# Designing a minibinder against an MqsA family antitoxin

The target was a bacterial type II toxin-antitoxin system MqsA family antitoxin.

Target sequence: MTGELENDRCYFCNGKLESKPATIPIVKNDTVVVIKNVPAQVCTQCGEAIMNSSIARNVDILLKQAYRLNSQVSVIGYAEALAHAV

Starting minibinder: DIFEDFLKIFKKNDDEKALKIYFDYYLSEYEEVKNDPKLKREFYNKFKENFFSDEMKKKIEKFIKKTKDKNSKKYKKWKRLLKLYKEIRDEVEN

In silico complex, binder last:
Amino acid sequence: MTGELENDRCYFCNGKLESKPATIPIVKNDTVVVIKNVPAQVCTQCGEAIMNSSIARNVDILLKQAYRLNSQVSVIGYAEALAHAV
Amino acid sequence: DIFEDFLKIFKKNDDEKALKIYFDYYLSEYEEVKNDPKLKREFYNKFKENFFSDEMKKKIEKFIKKTKDKNSKKYKKWKRLLKLYKEIRDEVEN
């Protein structure tokens, strides 16, 4: 059953989730993109940051924009970068 | 299409993180429709060629099988995710 998919439980380890900003580092083709202050639910047991679909879609947009800049390292703020995204 | 390109672009040392972002998106979308049969069927039809495809299931299974330390927390986390994926897929297909 899908009962383990609960809003307050981590689907990785079943730990309790806490709503707080998270830093999401992603490595792509030796390029590092760090997105700061991402709204997420962070697992208090394993530390995994879980994003809802709206946040995940926005992170995907920001990652694609960072990739187009062809930078070796990008550190971007979620809200600031999203405000400039089209 | 966008998420397929995302997986291709992020196939590196962080394939795990790219795949997790992909799962976060679809699991969140599923939560919003799981109690409405009409919306659930629309969700399945919209994503049956990508998220619910046999190709996606095989990719997840391959990733888990490639994980060398089967006692690691990482391996156990991904097996739990695969179980959840299969349960959702079976529910929306039936």

Nothing was measured in the laboratory: every structure and every effect on binding here is a computed prediction.

## The second helix and its flanks

Round 1 combined I9A, D24M and K77F. The binder's Ile9 had rested on target Lys28, and its Lys77 on target Phe12 and Cys46. Its Asp24 had touched target Tyr11 and Ile50 and hydrogen-bonded to Tyr11 and the Met51 backbone. The set likely disfavored complex formation. No reliable pose emerged, and no single substitution could be blamed.

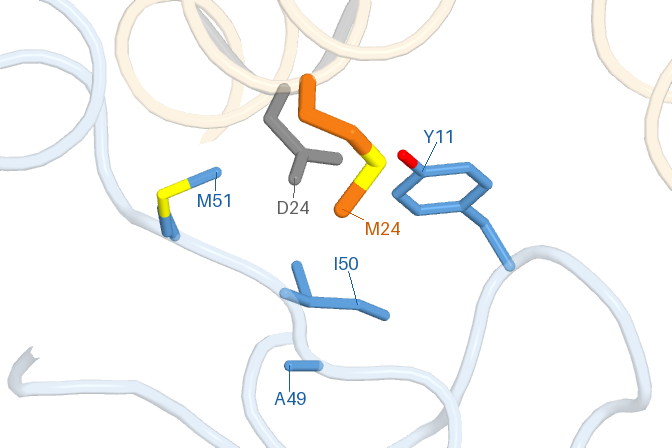
D24M overlaid on the earlier pose near target Tyr11, Ile50 and Met51, with the old side chain gray, the new one orange and target residues blue. In every panel, a dashed line is a polar contact in that particular model; the discussion ignores those that don't recur across predictions.

Round 2 paired I9A with S28D and E49K. Binder Ser28 had lain against target Asn52 and Ser53, bonding to the latter's backbone, while Glu49 had no lasting partner. Of the two designs, the better predicted binder was the starting one. The variant could not be placed with confidence. Both rounds had shortened Ile9, making lost hydrophobic bulk a possible but unproven cause.

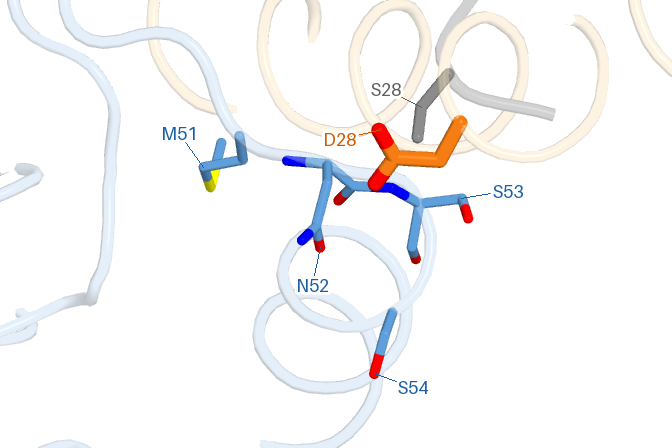
S28D overlaid on the earlier pose beside target Asn52 and Ser53.

Round 3 tried I9L, Y25R and E31D. Binder Tyr25 had covered Ser53, Ala56 and Arg57 on a target helix, and Glu31 had touched target Leu5. In the model, the combination appeared to compromise binding. Its pose was uncertain, and an arginine facing the target's Arg57 may have introduced repulsion.

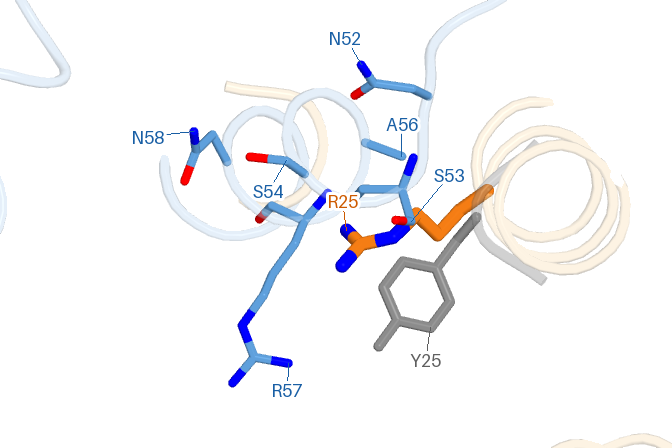
Y25R overlaid on the earlier pose near target Ser53, Ala56 and Arg57.

Round 4 made F10A, E87R and E91R. Binder Phe10 had leaned on target Ile26 and Lys28, and neither glutamate had a steady contact. The variant was predicted to be on par with the starting design and was not kept. Ala10 and Arg91 held no partner, Arg87 grazed target Glu4, and binder Asp24 stopped packing against target Tyr11. The Phe10 ring seemed dispensable in this pose, unless the other changes compensated.

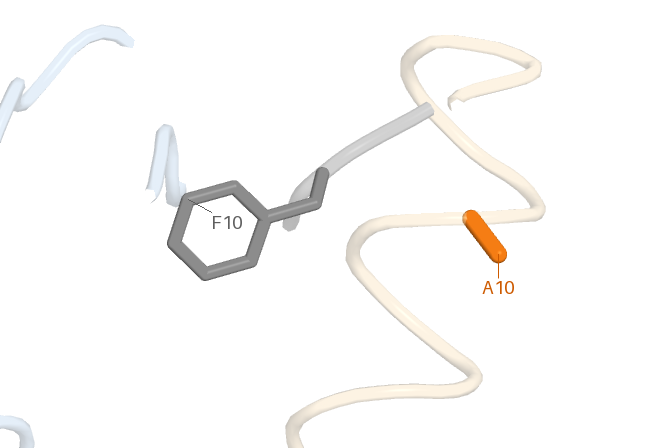
F10A, with the old binder overlaid on the new pose and no target residue near enough to draw.

Round 5 introduced D24E, L27E and E31L along the second helix, where Asp24 and Leu27 had met target Tyr11 and Glu31 had met target Leu5. Together they likely disfavored complex formation. No dependable pose resulted. Replacing Leu27 with a charge beside an aromatic ring may have been costly, as may lengthening Asp24.

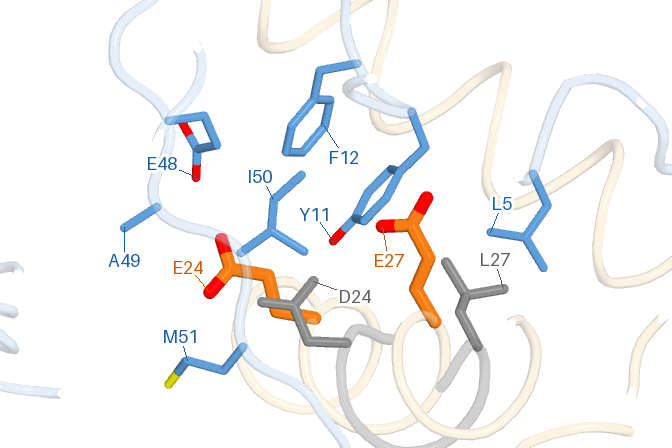
D24E and L27E overlaid on the earlier pose near target Tyr11, Phe12 and Ile50.

Round 6 combined K12Y, Y25Q and K34F. Binder Lys12 and Lys34 had only brushed target Asn29 and Leu5, respectively, whereas Tyr25 had lain across the target helix. The starting design was again the better predicted binder, and the variant found no convincing placement. Both replacements of Tyr25 had removed a broad ring, suggesting that it mattered, though neither was tested alone.

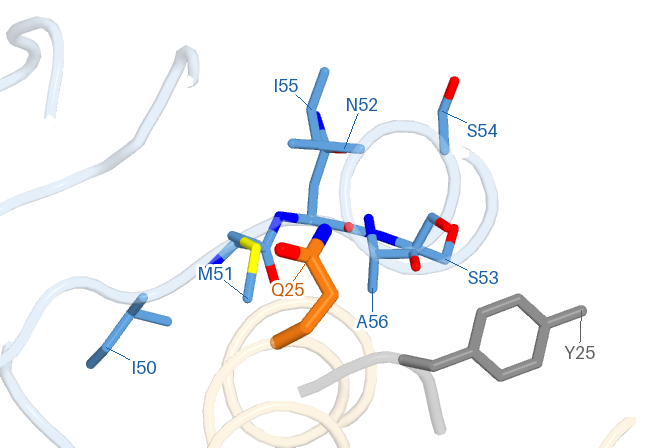
Y25Q overlaid on the earlier pose near target Ser53 and Ala56.

Round 7 tried F6I, F10Y and I88V. Binder Phe6 had contacted target Asp60 and Leu63, Phe10 the strand at target Ile26 and Lys28, and Ile88 the fringe of target Leu5. These substitutions appeared to weaken predicted binding. With no trustworthy pose the cause stayed open, although Phe10 had already seemed replaceable, casting some suspicion on F6I.

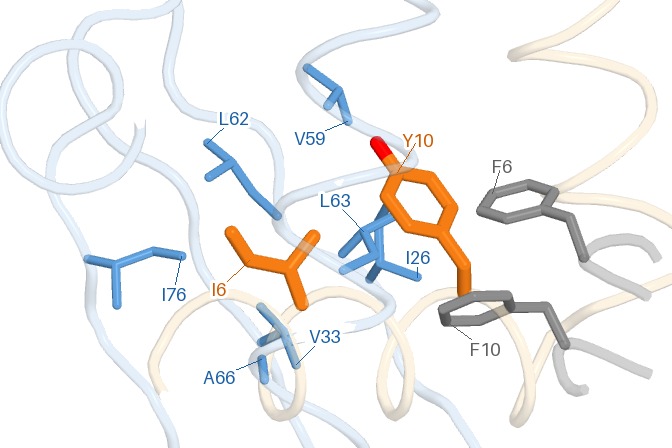
F6I and F10Y overlaid on the earlier pose near target Ile26, Val59 and Leu63.

## The target's Leu5, Tyr11 and Ser53

Round 8 made E31L alone, at the binder position resting on target Leu5. The result was likely a better binder, and it became the best design so far. Leu31 touched target Leu5 and Asn7, binder Lys34 bonded to the Leu5 backbone, and binder Arg80 and Lys83 reached target Met1. Binder Ile9 and Leu81 let go of target Lys28 and Tyr11, respectively. Leucine probably suited the nonpolar Leu5 better than a carboxylate did, implying that its companions had caused the setback in round 5.

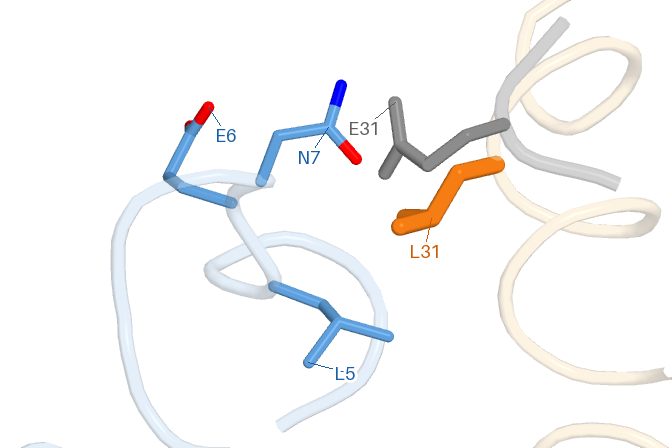
E31L beside target Leu5, Glu6 and Asn7.

Round 9 tested D24F. Binder Asp24 had been touching target Ile50 and bonding to Tyr11 and the Met51 backbone. The substitution likely disfavored complex formation, and by a wide margin. The model could not settle on a pose. A rigid, bulky ring may have fitted poorly in this space while giving up the hydrogen bonds.

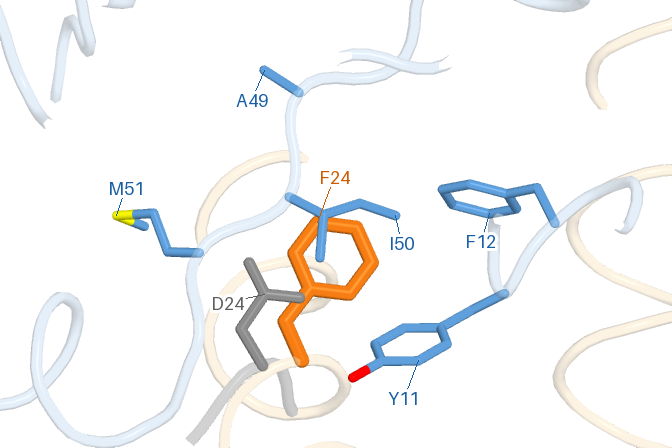
D24F near target Tyr11, Phe12, Ile50 and Met51.

Round 10 combined L7P, S28D and E32K. Binder Leu7 and Glu32 had lacked steady partners, and Ser28 had sat against target Asn52 and Ser53. Between the best design so far and this variant, the better predicted binder was the variant, so all three were carried forward. Pro7 met target Asp60. Asp28 kept the old contacts and added a hydrogen bond to target Ser53, to which Lys32 also bonded, while binder Arg80 left target Met1. A richer polar network plausibly helped, though the credit could not be divided. S28D alone was therefore an unlikely explanation for round 2.

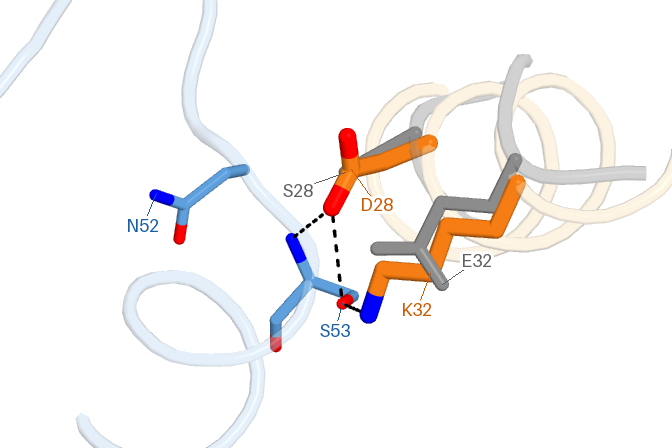
S28D and E32K beside target Asn52 and Ser53.

## The target's Phe12 region and Arg57

Round 11 made L81I in the binder's fifth helix, where Leu81 had touched target Phe12. It appeared neutral for predicted binding and was not adopted. Ile81 kept that contact, so either aliphatic shape seemed adequate. Elsewhere, binder Leu31 and Lys34 picked up target Asn7 and Gly3, while binder Tyr25 lost a hydrogen bond to target Arg57 and Lys77 left target Cys46.

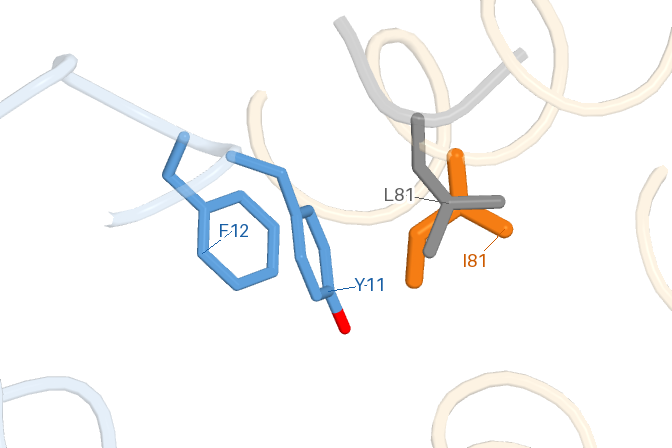
L81I near target Tyr11 and Phe12.

Round 12 tried D24R, E29Q and E87M. Binder Asp24 had bridged target Tyr11, Ile50 and Met51, Glu29 had bonded to target Ser53, and Glu87 had touched target Met1. The variant was likely a far poorer binder than the best design so far. It had no credible pose. Burying a large cation at position 24 was a plausible cause, but was not isolated.

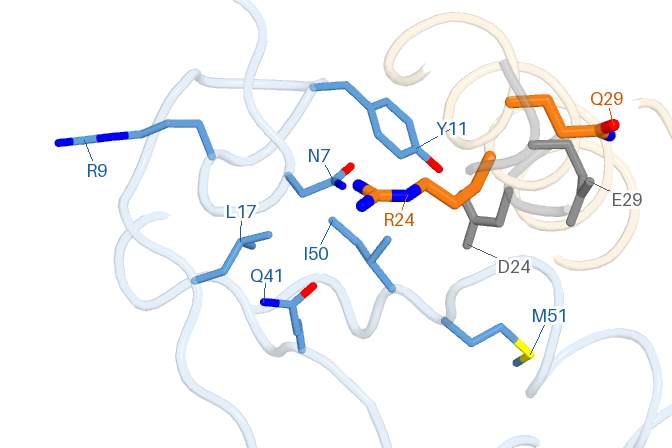
D24R and E29Q, with target residues including Tyr11, Ile50 and Met51.

Round 13 made D5R in the binder's N-terminal loop, where Asp5 had formed a backbone hydrogen bond to target Arg57. This likely disfavored complex formation severely, and no pose could be trusted. An arginine could in principle make the same backbone bond, so reversing the charge near Arg57 was the more probable problem.

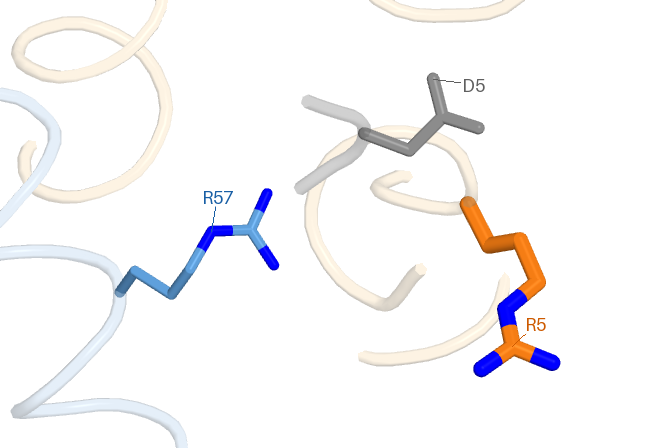
D5R overlaid on the earlier pose beside target Arg57.

Round 14 combined F6Y, D15L and E87I. These binder residues had touched target Ala56, Val27 and Met1, respectively. The better predicted binder was the best design so far, by a long way. The variant's placement was unreliable, leaving the cause unresolved, although both rounds that altered Phe6 had gone poorly.

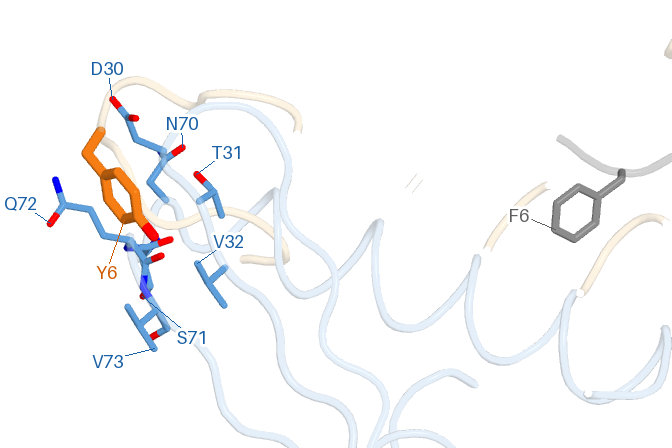
F6Y overlaid on the earlier pose, with target residues including Thr31, Val32 and Val73.

## The rim and center of the interface

Round 15 tested W78F, at a binder tryptophan that had only skimmed target Phe12. It appeared neutral in the model and was dropped. Phe78 made no lasting target contact, consistent with a peripheral position.

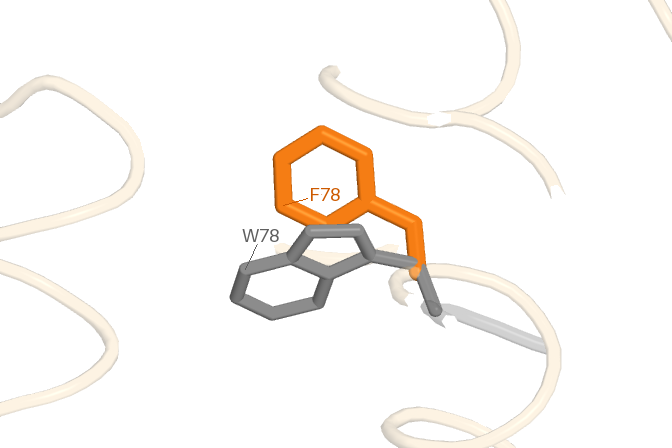
W78F, with no target residue near enough to draw.

Round 16 combined K8E, K17Q and D24M. Binder Lys8 had no steady partner, Lys17 had rested on target Ile24, and Asp24 still held target Tyr11, Ile50 and Met51. The variant was likely a better binder and became the best design so far. Glu8 grazed target Asp60, Gln17 stayed on Ile24, and Met24 nestled among target Tyr11, Phe12, Ile50 and Met51. Binder Tyr25 gained packing on target Arg57, and Leu31 on Asn7 and Tyr11. Binder Phe23 and Leu84 left Tyr11, and Lys20 lost its bond to the target's Ala49 backbone.

Flexible, uncharged methionine may have filled this hydrophobic patch as phenylalanine, glutamate and arginine could not, offsetting the lost hydrogen bonds. It was never tested alone, however, and had fared poorly in round 1 with different companions on the starting design.

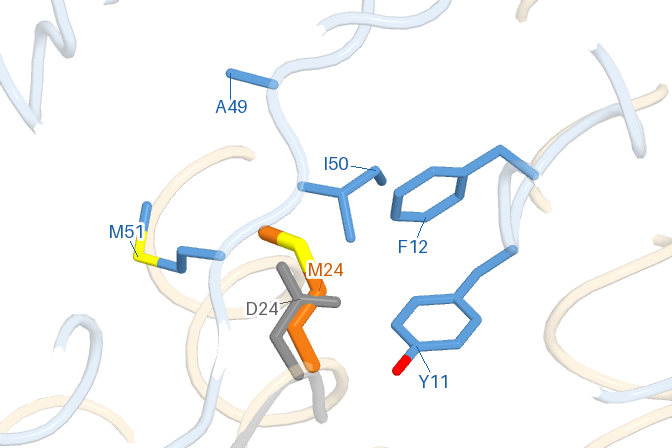
D24M among target Tyr11, Phe12, Ile50 and Met51.

Round 17 made K48R at a binder loop position with no steady target contact. It likely left complex formation unaffected and was not kept. Arg48 also found no partner, as expected for a conservative change outside the interface.

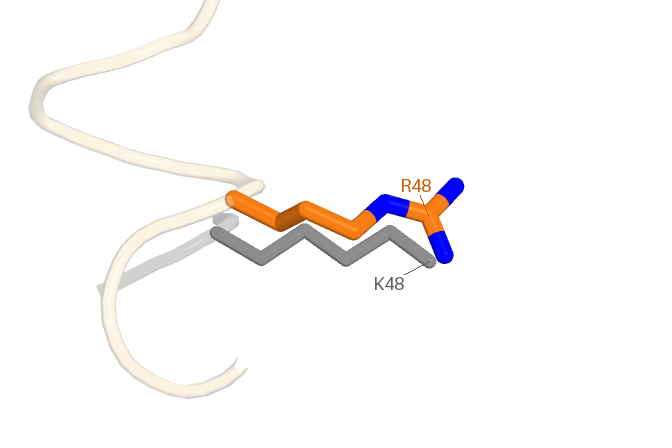
K48R, with no target residue near enough to draw.

## The resulting complex

The best design overall came from round 16 and carried L7P, K8E, K17Q, D24M, S28D, E31L and E32K. It was predicted to bind far better than the start, with a confidently modelled interface.

Final minibinder: DIFEDFPEIFKKNDDEQALKIYFMYYLDEYLKVKNDPKLKREFYNKFKENFFSDEMKKKIEKFIKKTKDKNSKKYKKWKRLLKLYKEIRDEVEN

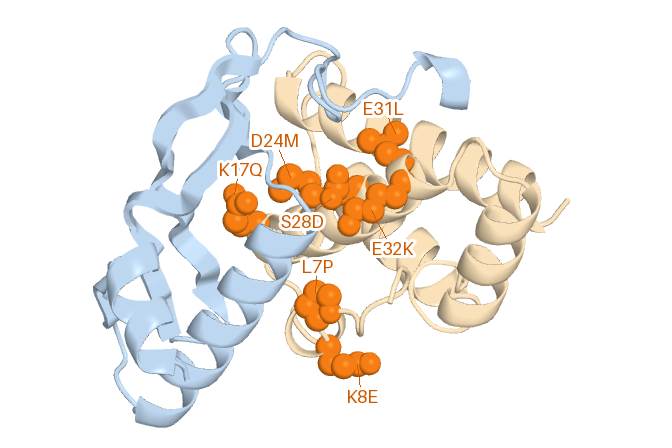
The whole final complex, with the target pale blue, the binder pale orange and side chains that differ from the start as orange spheres.

## What the target wants

The predictions favored nonpolar coverage of the target's Tyr11, Phe12, Ile50 and Met51, centered on a flexible methionine at binder position 24 and supported by Ile21, Leu27 and an aliphatic residue at 81. At binder position 31, leucine against target Leu5 was the only gain traced to a single substitution.

Target Ser53 suited hydrogen-bonding partners, supplied by binder Asp28, Glu29 and Lys32. Target Arg57 sat against the binder's Tyr25 ring and acidic N-terminal loop, forming a salt bridge with Glu4, while target Glu48 paired with binder Lys20 and Lys77. Binder Ile9 and Phe10 ended up on the target helix around Asp60 and Leu63, where hydrophobic bulk seemed worth keeping.

The predictions argued most clearly against phenylalanine at binder position 24 and arginine at 5. Combined substitutions gave weaker warnings against arginine or glutamate at 24, a charge at 27, and replacing Phe6, Ile9 or Tyr25. Conservative changes at 48, 78 and 81 offered no predicted gain.